Minibinder designs against a DUF1059 domain-containing protein

Target, a DUF1059 domain-containing protein: MMLKVNASVKSVMEMKCRDVGFNCDFVVRGDSEQEIMQQAAAHAQRDHGMRPEDITEELKGKIRANIH

Starting binder: PDFRARILKAPEAGALLNAINSMIEDFIAGELSISDAEFNLYLSFEKMGMLYKEIKKPKKGSLGERIAMQMFGRAQEAYMRLSRLVAERRAALQ

In silico complex, binder last:
Amino acid sequence: MMLKVNASVKSVMEMKCRDVGFNCDFVVRGDSEQEIMQQAAAHAQRDHGMRPEDITEELKGKIRANIH
Amino acid sequence: PDFRARILKAPEAGALLNAINSMIEDFIAGELSISDAEFNLYLSFEKMGMLYKEIKKPKKGSLGERIAMQMFGRAQEAYMRLSRLVAERRAALQ
């Protein structure tokens, strides 16, 4: 948990769907990697027609690499 | 829901796939007419051609391109399924 610097400025993380290679303007925001991963998976299933098995470890790795 | 707007505004293959799957559900339920389904299939076919061009354009070899091609293949399969269901029902009425 990154509490000492993030109290007012960096508590919100984001992952841009376009940064992982999709033609999509959606941005996922959350307070943790776990929250971002859950929301990204929900977005992929809801809006991109992906099934749970389509959320591969490769895709998860790409998402993690692009959390800012 | 306005399927024509969903088809025309679909930004990528997965969104088109979702629209076609919803049309299949409504068609089986009797809530989408043969004539409307036929027109929506025409729009879907034209949209697939446009989306294919977008998939090939900006990020060759990327994970996103690979996933988009996978979703495009599923949209094609869903298109063929709805097309078959509609044709079978029209034939059965004649």
């Amino acid at each position: 948990m990154m509490l000492k610097v993030n109290a007012s400025v960096k508590s919100v993380m984001e992952m841009k769907c376009r940064d992982v290679g999709f033609n999509c303007d959606f941005v996922v925001r959350g307070d943790s990697e776990q929250e971002i991963m859950q929301q990204a998976a929900a977005h992929a299933q809801r809006d991109h027609g992906m099934r749970p098995e389509d959320i591969t470890e490769e895709l998860k790795g790409k998402i993690r690499a692009n959390i800012h | 829901p306005d399927f024509r707007a969903r088809i025309l505004k679909a930004p990528e293959a997965g969104a088109l796939l979702n629209a076609i799957n919803s049309m299949i559900e409504d068609f089986i339920a009797g809530e989408l007419s043969i004539s409307d389904a036929e027109f929506n299939l025409y729009l879907s076919f034209e949209k697939m051609g446009m989306l294919y061009k977008e998939i090939k354009k900006p990020k060759k070899g990327s994970l996103g391109e690979r996933i988009a091609m996978q979703m495009f293949g599923r949209a094609q399969e869903a298109y063929m399924r709805l097309s078959r269901l509609v044709a079978e029902r029209r034939a059965a009425l004649q």

All structures and outcomes here are computed predictions, not measurements, and real binding may differ.

1. The first design makes two binder edits, E54->Y in helix 3 and M71->V in helix 4, and predicted affinity falls. Neither this design nor the start can be placed on the target with confidence, so contacts cannot explain the loss or assign it to one edit. The start remains the best design so far.

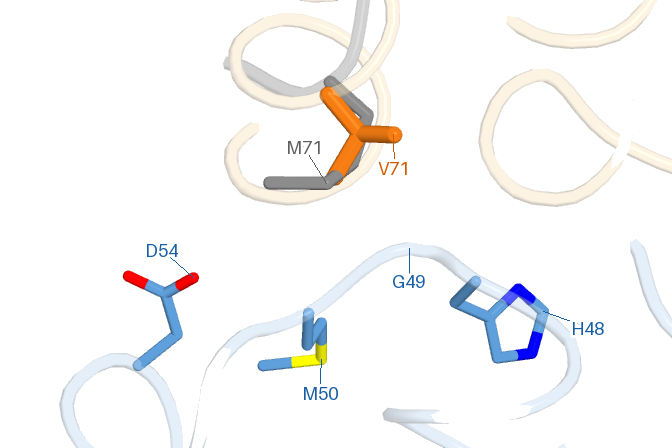
Binder edit M71->V, with the old side chain in gray, the new one in orange, and target residues H48, G49, M50 and D54 in blue. Dashes in these pictures mark polar contacts in a single prediction; a bond that most other predictions lack is treated as absent in the text.

2. With A15->K in helix 2 and E54->S in helix 3, predicted binding is essentially unchanged. Binder K15 lies against target D47, forms a salt bridge with it and hydrogen-bonds to the backbone of target R46, while binder S54 only grazes target N23. These plausible contacts bring no net benefit, and neither edit is kept.

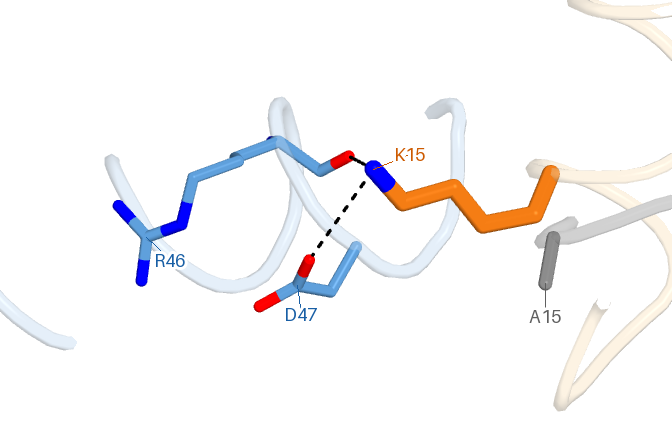
Binder edit A15->K beside target R46 and D47.

3. G64->M, in helix 4, gives a large predicted gain. Where the start has no reliable placement, binder M64 now rests against target G21, F22 and K62. Glycine has no side chain to bury and tends to destabilize a helix, so methionine probably supplies nonpolar contact with this target loop and may steady helix 4 too. The edit is carried forward.

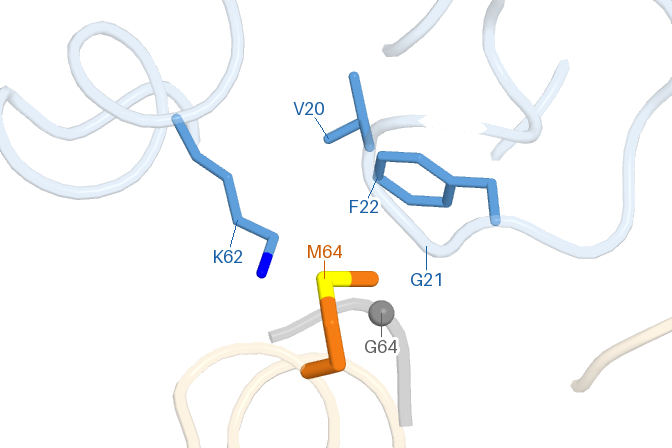
Binder edit G64->M with target V20, G21, F22 and K62.

4. R66->M and R74->K, both in helix 4, sharply reduce predicted binding. In the best design so far, binder R66 forms a salt bridge with target E58, and binder R74 forms one with target D54 while lying against target R51, despite their like charges. The edited binder has no dependable placement. Methionine removes a charge and lysine keeps one on a shorter side chain; either could be responsible, and both are dropped.

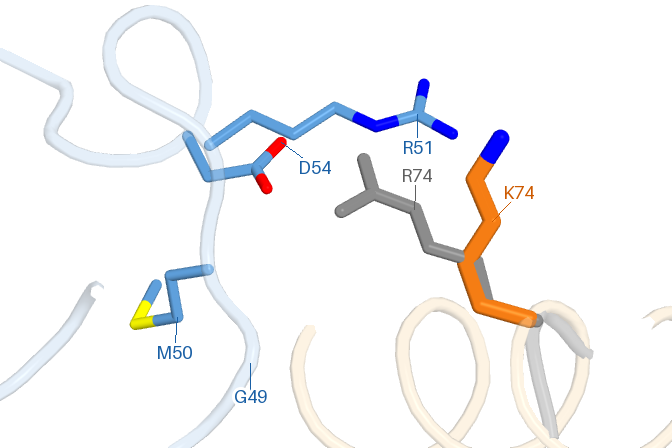
Binder edit R74->K, overlaid on the earlier design's pose, with target G49, M50, R51 and D54.

5. This design pairs A15->S with R74->A, and predicted affinity falls steeply. The binder again cannot be confidently positioned. Binder A15 only brushes target D47, whereas alanine at 74 gives up the side chain that reaches target R51 and D54. That makes R74->A the likelier cause, though the pair does not isolate it. Neither edit is kept.

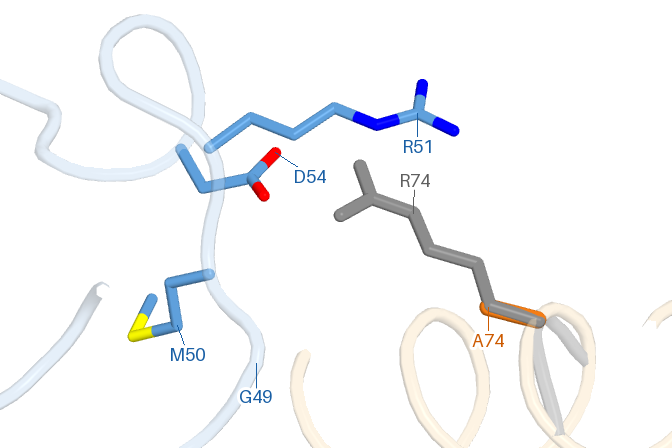
Binder edit R74->A, overlaid on the earlier design's pose, near target R51 and D54.

6. With Q70->K in helix 4, predicted binding is improved. Binder Q70 hydrogen-bonds to target D54, and K70 turns that contact into a salt bridge. A positive side chain probably complements the aspartate better than a neutral amide does. This becomes the best design so far.

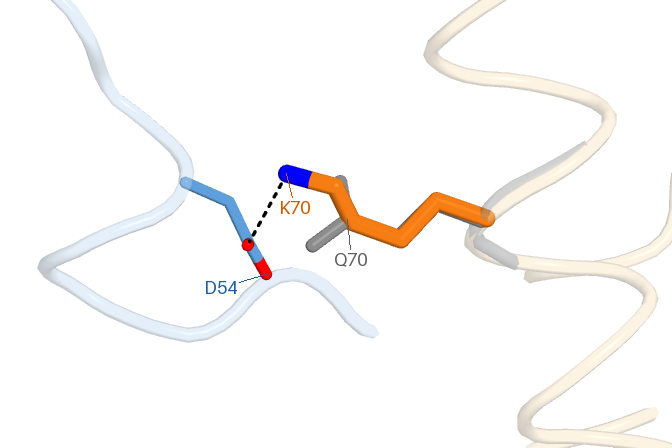
Binder edit Q70->K opposite target D54.

7. P11->K in a loop and A68->Q in helix 4 together raise predicted affinity. The backbone hydrogen bond from binder P11 to target N23 gives way to K11 packing against that residue, and binder Q68 just reaches target F22, where alanine has no consistent contact. Binder E12 also gains packing against target F22 and N23 and a hydrogen bond to the N23 backbone. Removing proline may let the loop settle closer, but the credit cannot be divided. Both edits are carried forward.

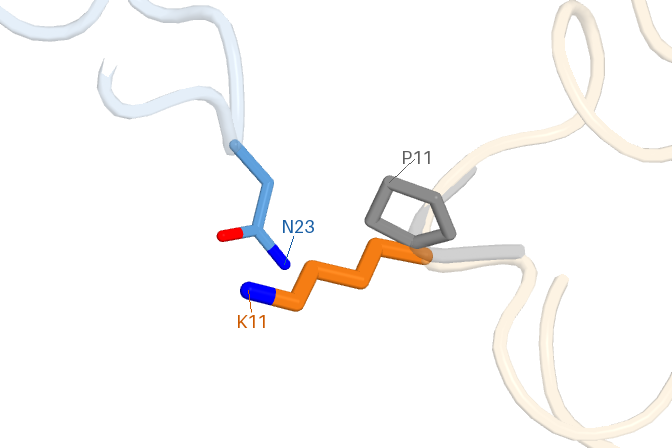
Binder edit P11->K next to target N23.

8. E12->T, in the same loop, brings a large predicted loss. Binder E12 lies against target F22 and N23 and hydrogen-bonds to target H48 and the N23 backbone; T12 retains only the N23 packing. Nearby, binder K11 trades packing on target N23 for a backbone hydrogen bond, binder I67 loses target F22, and binder M64 gains target K62. Threonine is probably too short, and lacks the carboxylate, to hold both hydrogen bonds. E12 stays.

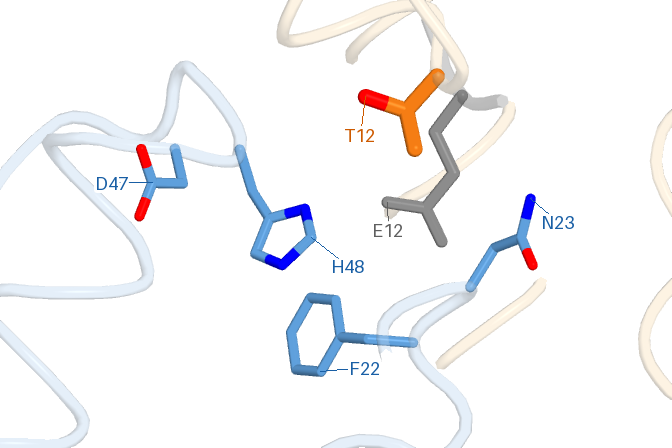
Binder edit E12->T among target F22, N23, D47 and H48.

9. M64->I leaves predicted affinity about level. In the best design so far, binder M64 covers target G21 and F22; isoleucine keeps both and adds target V20. The site appears to accept another aliphatic side chain of similar size, without rewarding the added contact. M64 is retained.

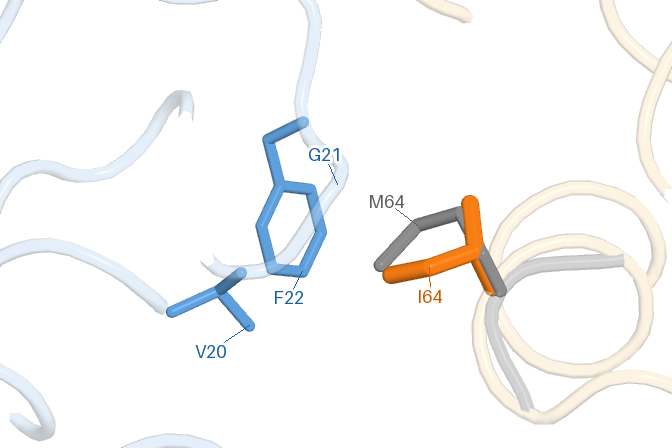
Binder edit M64->I with target V20, G21 and F22.

10. Combining M64->L and I67->F in helix 4 greatly reduces predicted binding. Binder L64 meets target G21 and F22 as methionine does. Binder F67 keeps the isoleucine's contacts with target F22 and M50 but loses target L59, and binder M71 comes away from target M50. A rigid ring may fit this nonpolar patch poorly, although a contribution from leucine cannot be excluded. Both edits are discarded.

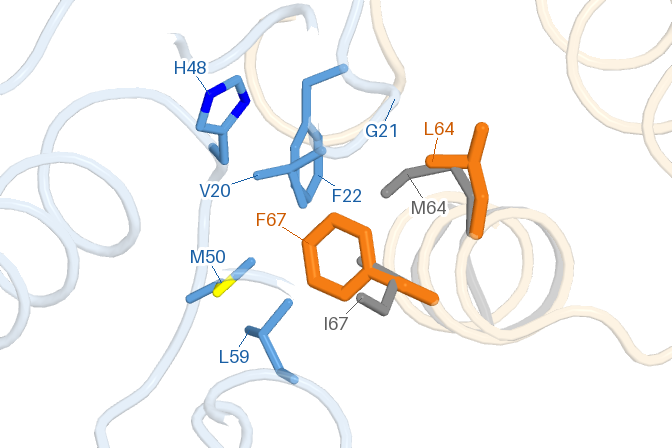
Binder edits I67->F and M64->L with target V20, G21, F22, H48, M50 and L59.

11. With R74->L alone, predicted affinity falls sharply. The design has no reliable bound arrangement, and here the change at binder position 74 is isolated. Leucine offers nonpolar bulk but cannot replace the salt bridge to target D54, which suggests that arginine's charge and reach matter even beside the positive target R51. R74 stays.

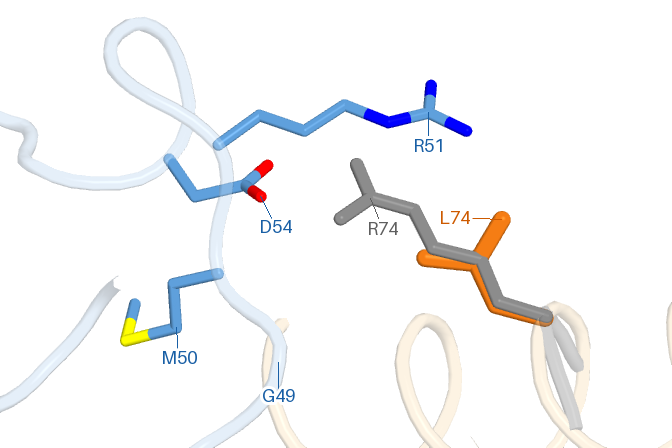
Binder edit R74->L, superposed on the earlier design's pose, with target G49, M50, R51 and D54.

12. K11->H together with R74->D produces a large predicted loss. Binder H11 only skims target N23, against which lysine packs. Binder D74 puts a negative charge near target D54 in place of a salt bridge, and binder K70 now sits close to the like-charged target R51. Repulsion is a reasonable explanation, though the weaker loop contact may add to it. Neither edit is kept.

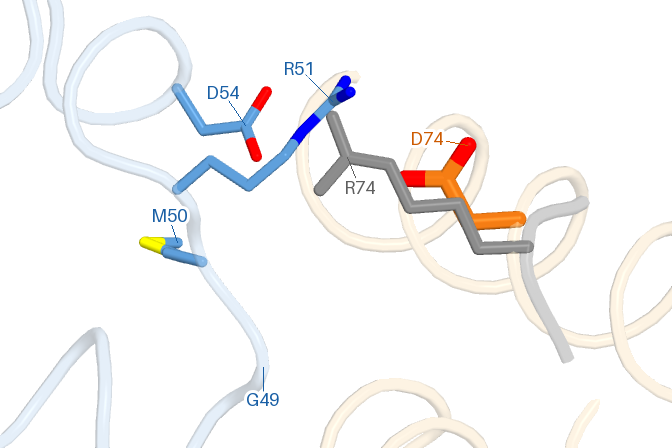
Binder edit R74->D near target R51 and D54.

13. After M64->F, predicted binding is much reduced. Binder F64 touches target G21 and F22, just as methionine does, so the contacts do not explain the result. Since isoleucine is tolerated, the ring may simply be too bulky or inflexible for this site. M64 stays.

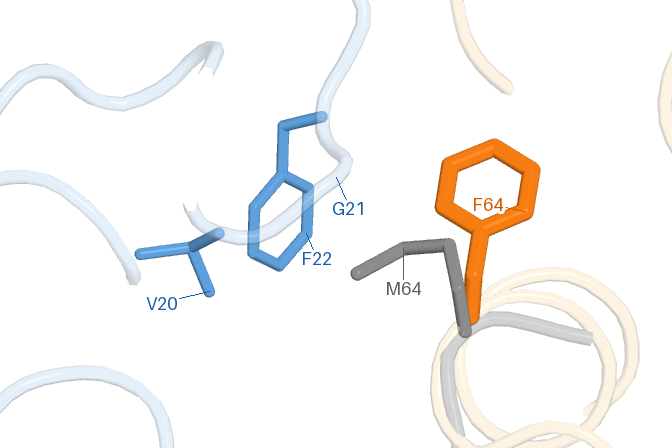
Binder edit M64->F beside target V20, G21 and F22.

14. This design carries N18->Q in helix 2 and R74->Q, and predicted affinity falls a long way. Binder Q18 keeps the asparagine's hydrogen bond to the target R46 backbone, adds one to the target Q45 backbone and rests on target G49. Binder Q74 makes only glancing contact with target G49, R51 and D54. The missing salt bridge probably outweighs the added contacts, though N18->Q is not tested alone. Both edits are dropped.

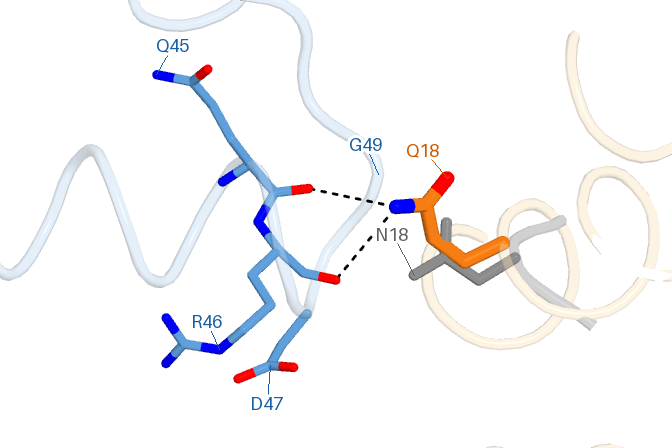
Binder edit N18->Q with target Q45, R46, D47 and G49.

15. P58->R in a loop and K70->R in helix 4 yield a predicted gain. Binder P58 has no consistent target contact, whereas R58 hydrogen-bonds to the backbone of target G21. Binder R70 preserves the salt bridge with target D54, and binder I67 loses its contact with target F22. The benefit could come from the new hydrogen bond, from arginine pairing better with aspartate, or from both. The two edits are carried forward.

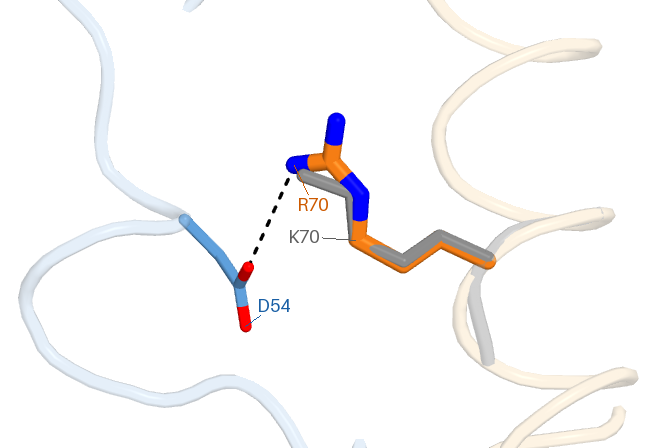
Binder edit K70->R opposite target D54.

16. With A15->N, predicted binding is about the same. Binder A15 scarcely reaches target D47, while N15 hydrogen-bonds to its backbone. Binder K11 also gains a salt bridge with target D25, and binder L17 meets target G49. The cost of taking polar groups out of water may offset these additions. The edit is not kept.

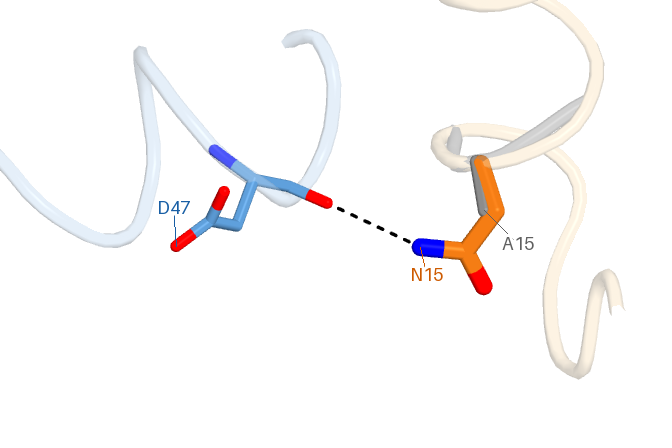
Binder edit A15->N next to target D47.

17. E12->N and R74->F cause a large predicted loss, leaving no trustworthy placement. In the best design so far, binder E12 hydrogen-bonds to target H48 and the target N23 backbone, while binder R74 pairs with target D54, lies along target R51 and hydrogen-bonds to the target G49 backbone. Asparagine is shorter and neutral, and phenylalanine can make neither of arginine's polar contacts. Both positions are sensitive to single edits, so both may contribute. Neither edit is kept.

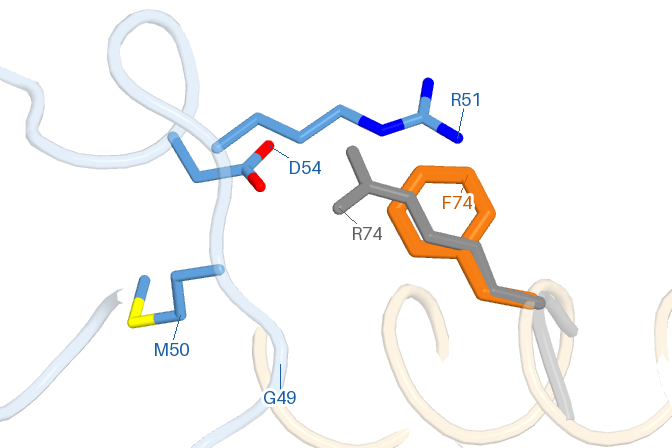
Binder edit R74->F, superposed on the earlier design's pose, with target G49, M50, R51 and D54.

Design 15 is the best overall, with a confidently modelled interface and predicted binding far above that of the start. It carries P11->K, P58->R, G64->M, A68->Q and Q70->R, the last by way of lysine.

Final binder: PDFRARILKAKEAGALLNAINSMIEDFIAGELSISDAEFNLYLSFEKMGMLYKEIKKRKKGSLMERIQMRMFGRAQEAYMRLSRLVAERRAALQ

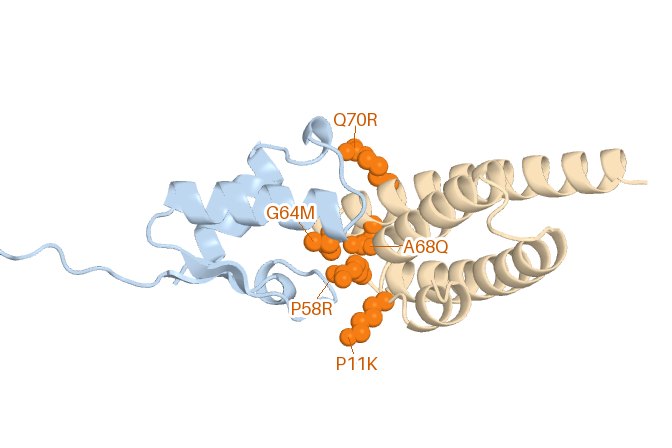
The final complex, with the target in pale blue, the binder in pale orange and side chains that differ from the start as orange spheres.

The predictions favor a binder whose helix 4 combines nonpolar packing with positive charge. Binder position 64 wants a medium-sized nonpolar side chain, methionine or isoleucine, against target V20, G21 and F22. Alongside it, binder L63 packs against target E58, L59 and K62, binder I67 against target M50 and L59, and binder M71 against target G49 and M50. Target D54 is best served by lysine or arginine at binder position 70 and arginine at 74, while binder R66 pairs with target E58.

Outside that helix, the predictions favor glutamate at binder position 12, reaching target F22, N23 and H48. Binder N18 and R58 hydrogen-bond to the target backbone at R46 and G21, and binder K11 rests on target N23, though their separate contributions are untested. Extra polar contacts from binder position 15 bring no clear predicted gain.

The choices to avoid in the binder are glycine or phenylalanine at 64, a shorter neutral residue at 12, and replacement of R74, which accompanies a large predicted loss every time. Phenylalanine at 67, valine at 71 and removal of the charge at 66 are also suspect, but each appears only alongside another edit.